Antibody Fv design against Arabidopsis HUA2

A lone phenylalanine, set on a helix among arginines, lysines and a few acidic side chains, marks this site on ENHANCER OF AG-4 protein 2 (HUA2) from Arabidopsis thaliana. All structures and binding effects here are computed and would need confirming by experiment.

Target: EAAISRDAFEGMLETLSRTRESIGRATRLAIDCAKYGLASEVVELLIRKLESESHFHRKVDLFFLVDSITQHSHSQKGIAGASYVPTVQAALPRLLGAAAPPGTGASDNRRKCLKVLKLWLERKVFPESLLRRYIDDIRASG

Starting Fv: VH: QVQLVESGGGLVKPGGSLRLSCAASGFTFSDYYMSWIRQAPGKGLEWVSYISSSGSTIYYADSVKGRFTISRDNAKSSLYLQMNSLRAEDTAVYYCARESLTDEYNPWSGYFDYWGQGTLVTVSS VL: DIQMTQSPSSLSASVGDRVTITCQASQDIEDYLNWYQQKPGKAPKLLIYDASNLKTGVPSRFSGSGSGTDFTFTISGLQPEDIATYYCQQYDNLPLTFGGGTKVEIK

Numbering runs sequentially along each chain, following no antibody scheme. Binder residues carry VH or VL, and unprefixed residues belong to the target. Each mutant is made from the incumbent, the best design so far.

At the start, CDR-H3 lays VH Y105 and VH P107 against the phenylalanine, F64, and VH W108 against K115. CDR-H2 meets L119 and R123, while acidic VL side chains face R111, K112 and K115.

Taken on its own, VL E30S/D31N appears to disfavor binding in the prediction. In CDR-L1, VL E30 forms salt bridges with R111 and K112 despite lying near acidic D108, whereas VL D31 has no steady partner. The mutant cannot be placed on the target with confidence, so lost attraction to this basic patch is only a possible explanation.

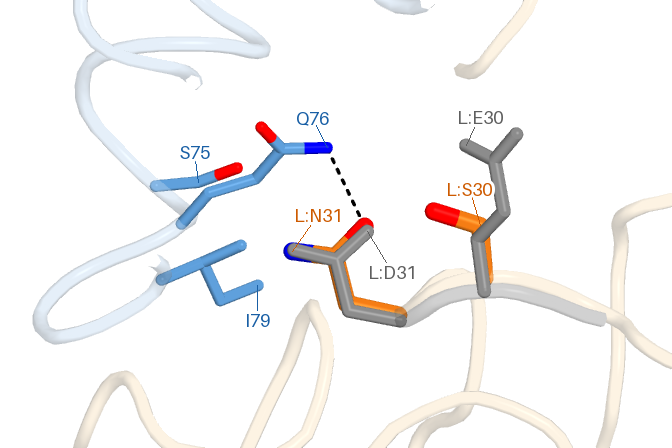
VL E30S/D31N with the old binder laid onto the new pose, old side chains gray, new ones orange, and target S75, Q76 and I79 blue. The close-ups each come from a single predicted structure, whose polar contacts are dashed; the text goes by what most predictions agree on, which may be fewer bonds.

VH Y59I/Y105M with VL D28M/I29D/E30K seems to hurt predicted binding. The swaps remove tyrosines that hydrogen-bond to R123 and D67, one of them also resting on I23 and F64, and put a lysine where glutamate paired with R111 and K112. No reliable pose emerges, and the loss cannot be assigned to any one swap.

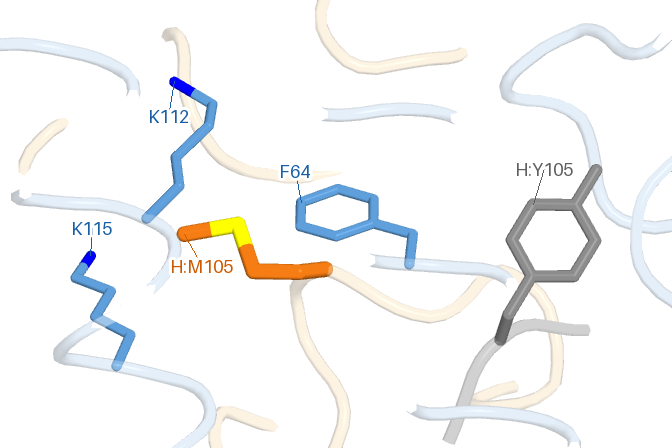
VH Y105M with target F64, K112 and K115, the old binder laid onto the new pose.

VH S54R with VL E30S/D31N/N93D/L94R is expected to improve binding. In CDR-L3, VL L94 only grazes L119 and E122, but arginine forms a salt bridge with E122, albeit near positive R123. VH Y33 gains a hydrogen bond to R123. VL S30 gives up the glutamate's salt bridges, and the other new residues find no steady partner. The E122 pairing plausibly helps, though it is not tested alone. All five swaps are carried forward.

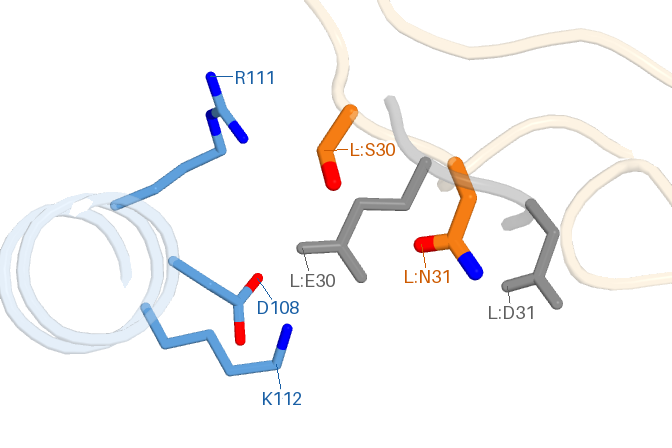
VL E30S/D31N with target D108, R111 and K112.

If VH D31Y/T57Y/S109A were made, binding would probably be untouched, as modelled. VH Y57 in CDR-H2 leans on R123, which threonine only brushed, while the other two new residues make no lasting contact. CDR-H3 gains packing on K118, L119 and E122 but loses hydrogen bonds to R20 and S68, perhaps an even trade. The incumbent stays.

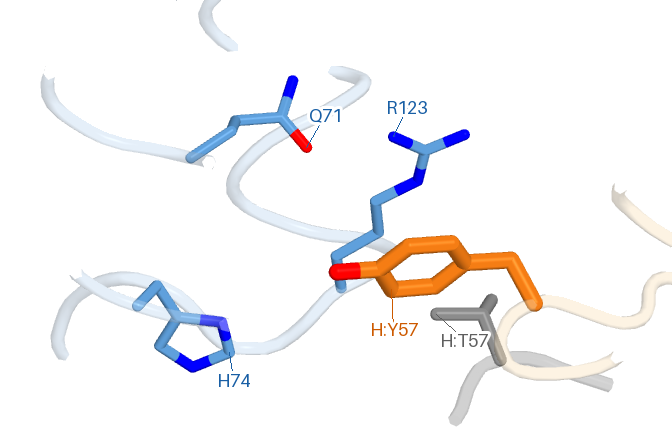
VH T57Y with target Q71, H74 and R123.

The predicted affinity of VL L96F, set against the incumbent, comes out behind. Neither side chain at this CDR-L3 position steadily touches the target. Elsewhere some packing is gained and VL D28 approaches like-charged D108, but the contacts give no clear reason for the loss.

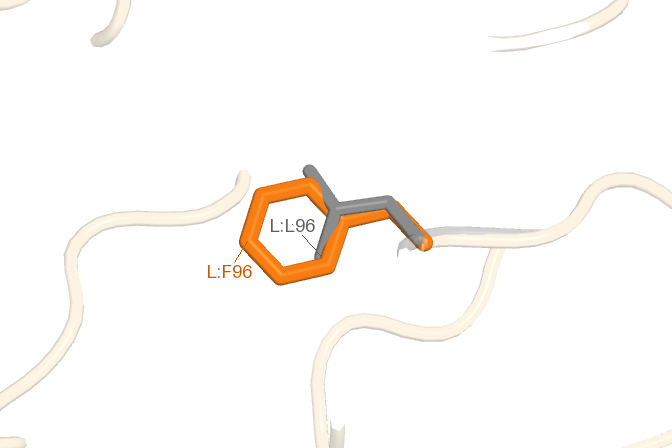
VL L96F, the old binder laid onto the new pose, with no target residue close enough to draw.

The VH R54S/D103V mutant keeps its computed affinity. VH position 54 has no steady contact either way. VH position 103 in CDR-H3 bonds to R20 backbone to backbone, which valine does too, and this probably explains the tolerance. Neither swap is kept.

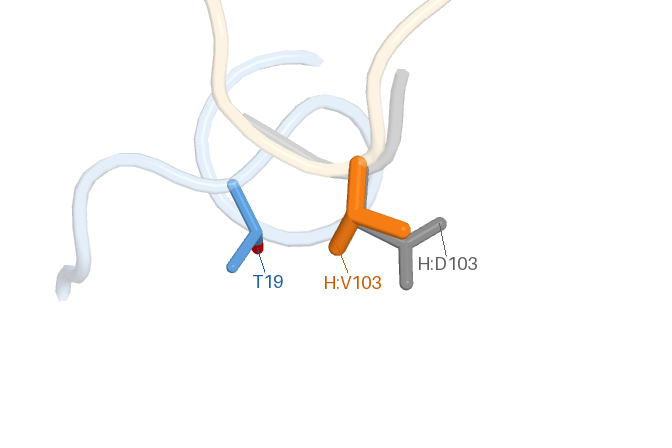
VH D103V with target T19.

Taken on its own, VH T57Y appears to favor predicted binding strongly. Where threonine skims R123, tyrosine lies against both R123 and H74 and hydrogen-bonds to the histidine. VH Y50 also gains hydrogen bonds to E122 and R123. The longer, hydroxyl-tipped ring seems to span a gap that threonine cannot. The earlier triple mutant containing this swap lacks the H74 contacts, so context evidently matters. This mutant becomes the incumbent.

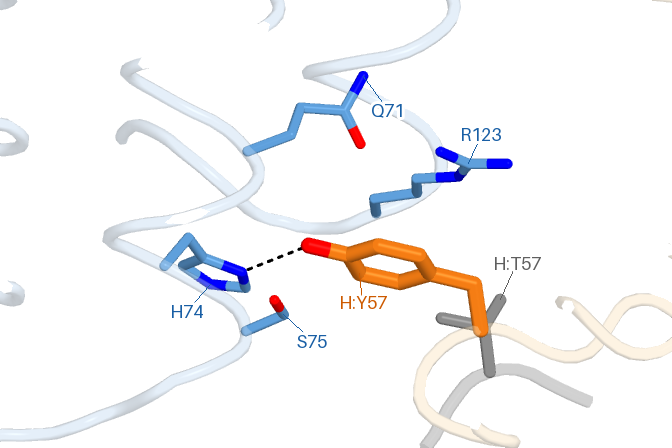
VH T57Y with target Q71, H74, S75 and R123.

VL D28Y seems not to matter for modelled binding. A salt bridge from CDR-L1 to R111 becomes ring packing on the same arginine. VH Y59 gains hydrogen bonds to the target backbone while VH Y57 loses its packing on H74, and these shifts may cancel. The aspartate stays.

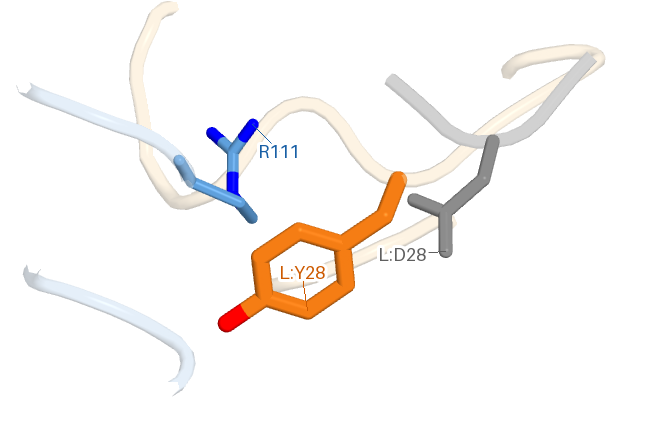
VL D28Y with target R111.

VH D103R with VL S30E is expected to improve binding. VH R103 keeps the backbone bond to R20 and adds packing on T19. The restored VL E30 regains its salt bridge to R111, although D108 is again close. Either added contact could account for the gain, and both swaps join the incumbent.

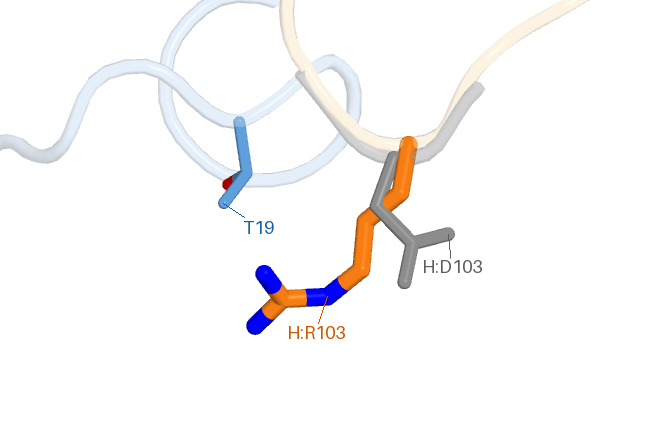
VH D103R with target T19.

If VH W108V were made, binding would probably be compromised, according to the prediction. In the incumbent this CDR-H3 tryptophan covers F64, K112, K115 and V116, whereas valine reaches only K115. A surface of hydrophobic residues and lysine stems appears to need a broad side chain, so the tryptophan stays.

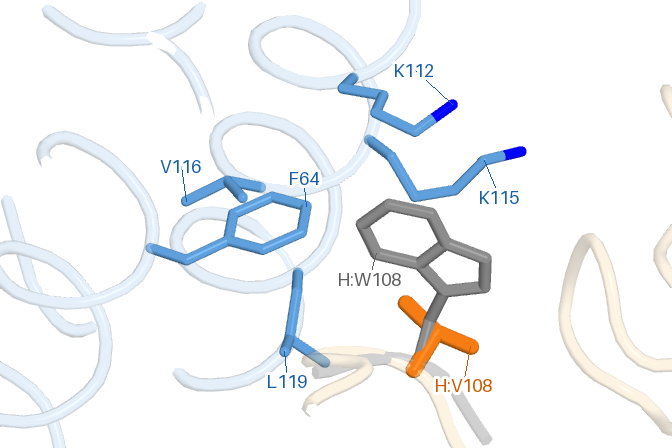
VH W108V with target F64, K112, K115, V116 and L119.

The computed affinity of VH R54S/Y57W with VL E30D comes out far behind the incumbent's. VH W57 still rests on H74 and R123 but lacks tyrosine's hydrogen bond to H74. VH S54 loses the arginine's contact with Q76, and VL D30 pairs with R111 and K112. A bulkier ring without the hydroxyl is a reasonable suspect, but the three swaps are not separated.

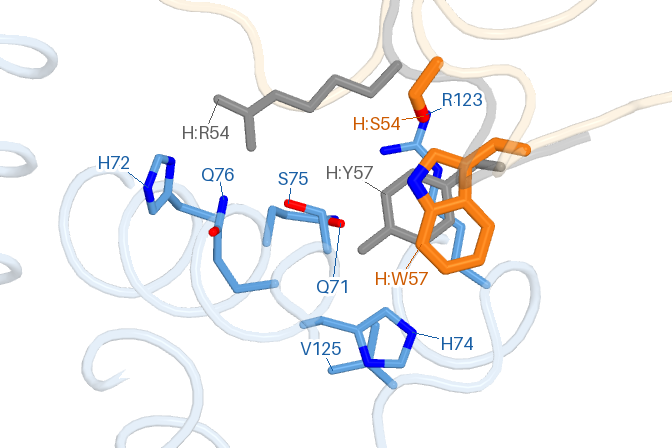
VH R54S/Y57W with target residues including H74, S75, Q76 and R123.

The VH S35H/S109A mutant gains predicted affinity. Neither position, in CDR-H1 and CDR-H3 respectively, steadily touches the target before or after. VH Y50 gains packing on E122, VH P107 exchanges F64 for L119, and VH W108 loses V116. An indirect effect on loop shape is possible, though the contacts do not settle it. Both swaps are kept.

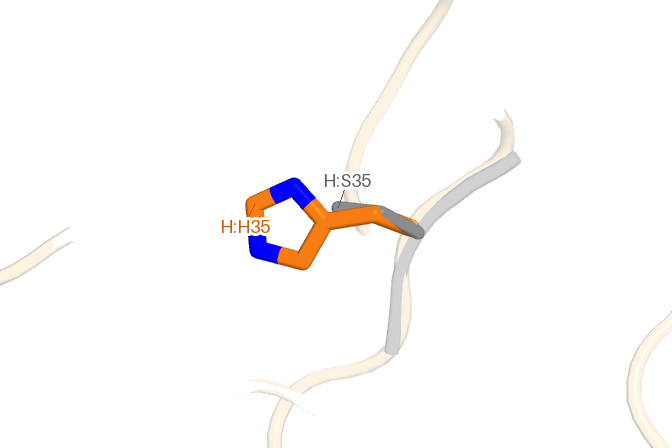
VH S35H, with no target residue close enough to draw.

Taken together, VH D31E/R54S/S100T appears neutral for computed binding. The conservative swaps in CDR-H1 and CDR-H3 involve no steady contact, and VH R54 now has only a glancing touch on Q76 to lose. The incumbent is unchanged.

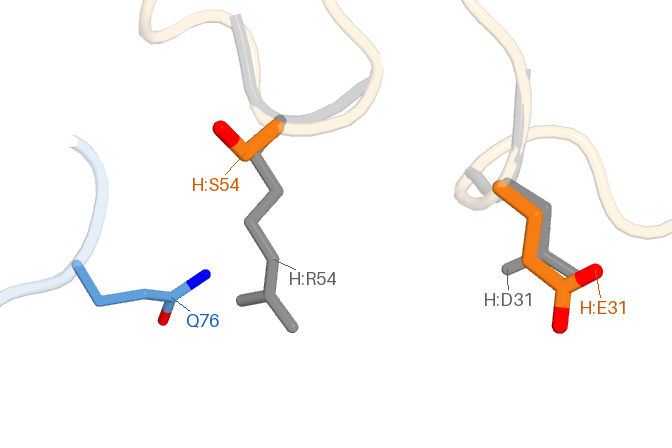
VH D31E/R54S with target Q76.

VH L101Y/W108E seems to hurt predicted binding badly. VH Y101 lies against R20 as leucine did. VH E108 abandons the tryptophan's packing on F64, K112 and K115, making instead a backbone hydrogen bond to K115 and a contact with L119, with its charge near E122. Lost aromatic cover and repulsion are likely causes, in line with the valine result, though VH L101Y may contribute.

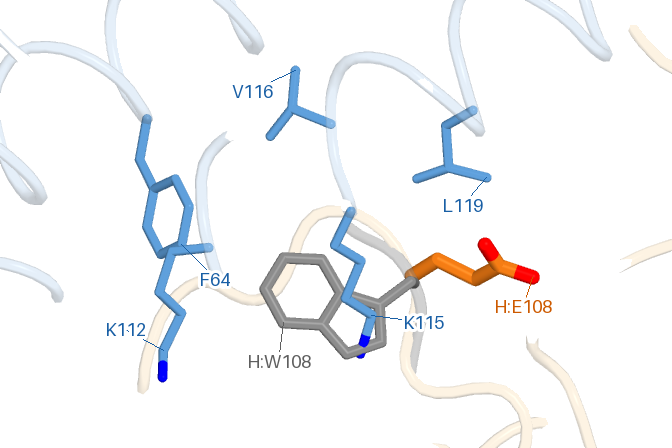
VH W108E with target F64, K112, K115, V116 and L119.

VH R54S with VL E30Y is expected to leave binding as is. Serine drops the faint Q76 contact. VL Y30 still rests on R111, shedding both the salt bridge and the like-charge approach to D108, which may offset each other. Neither swap is adopted.

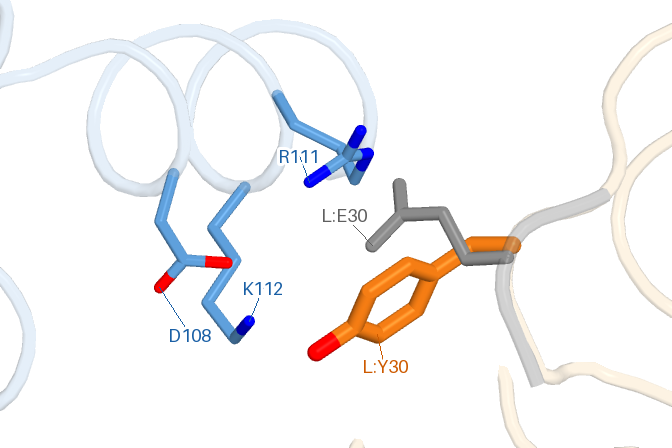
VL E30Y with target D108, R111 and K112.

If VH D31Y/R54S were made, modelled binding would probably be unchanged. Even a large ring at VH position 31 finds no steady partner, and only the slight touch on Q76 disappears. The incumbent stands.

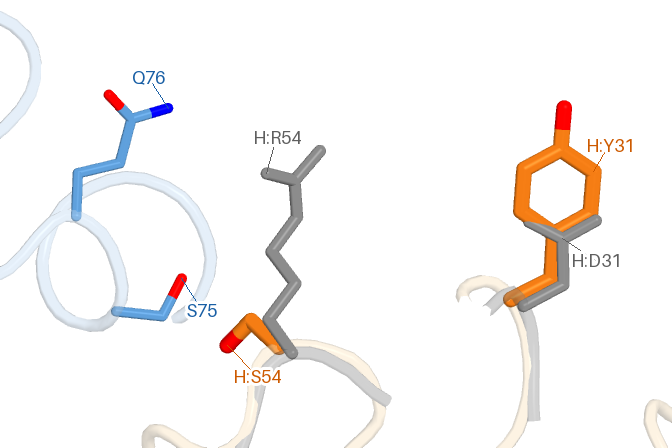
VH D31Y/R54S with target S75 and Q76.

The predicted affinity of VH W108S falls far behind the incumbent's. Serine touches K115 but leaves F64 and K112, and farther off VH Y50 loses its hold on E122 and VH Y33 its packing on R123. New hydrogen bonds from VH R54 and VH Y59 apparently do not compensate. As with valine and glutamate, a smaller side chain seems unable to replace the broad indole.

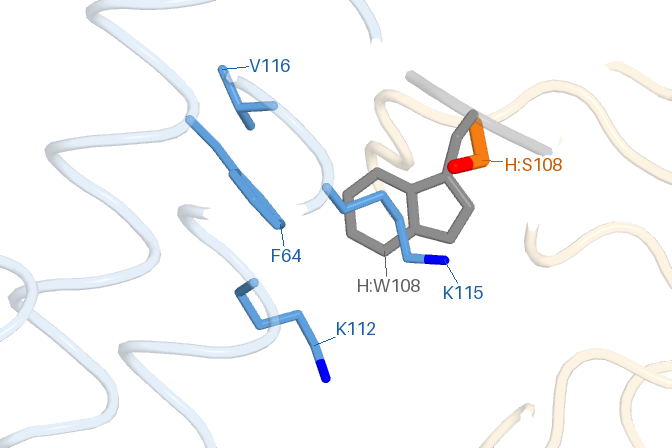
VH W108S with target F64, K112, K115 and V116.

The best design overall carries VH S35H/S54R/T57Y/D103R/S109A and VL D31N/N93D/L94R. It is predicted to bind far better than the starting Fv, with a confidently modelled interface.

Final Fv: VH: QVQLVESGGGLVKPGGSLRLSCAASGFTFSDYYMHWIRQAPGKGLEWVSYISSRGSYIYYADSVKGRFTISRDNAKSSLYLQMNSLRAEDTAVYYCARESLTREYNPWAGYFDYWGQGTLVTVSS VL: DIQMTQSPSSLSASVGDRVTITCQASQDIENYLNWYQQKPGKAPKLLIYDASNLKTGVPSRFSGSGSGTDFTFTISGLQPEDIATYYCQQYDDRPLTFGGGTKVEIK

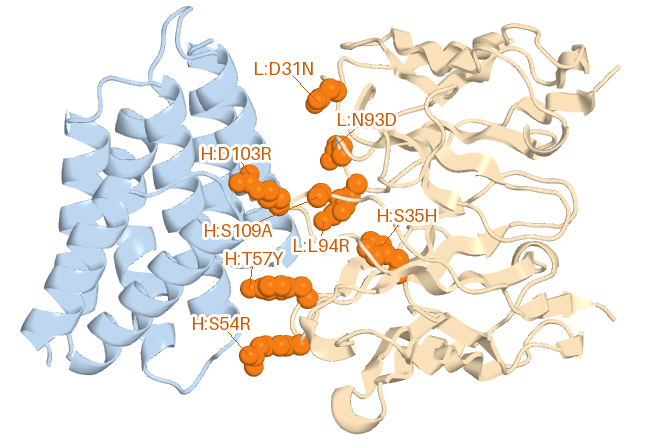
The whole final complex, target pale blue and binder pale orange, with side chains that differ from the start as orange spheres.

The predictions favor a binder with an aromatic core and charged partners at its edges. The clearest preferences are tryptophan at VH 108, over F64, K112 and K115, and tyrosine at VH 57, between H74 and R123 with a hydrogen bond to the histidine. VH Y105 covers I23 and F64 and bonds to D67, though it is never tested alone, and VH Y33 and VH Y50 add hydrogen bonds around E122 and R123. CDR-H3 holds R18 and R20 through its backbone, leaving room for different side chains at VH 103.

At the edges, the favored design pairs VL R94 with E122, VL D92 with K115, and VL D28 and VL E30 with R111, although tyrosine is tolerated at either of the last two. VH H35 and VH A109 are favored as a pair without touching the target, while VH 31 and VH 54 seem to matter little. The predictions argue against smaller or acidic residues at VH 108 and phenylalanine at VL 96 and, less certainly, against tryptophan at VH 57 or stripping acidic residues from CDR-L1 with nothing gained in return.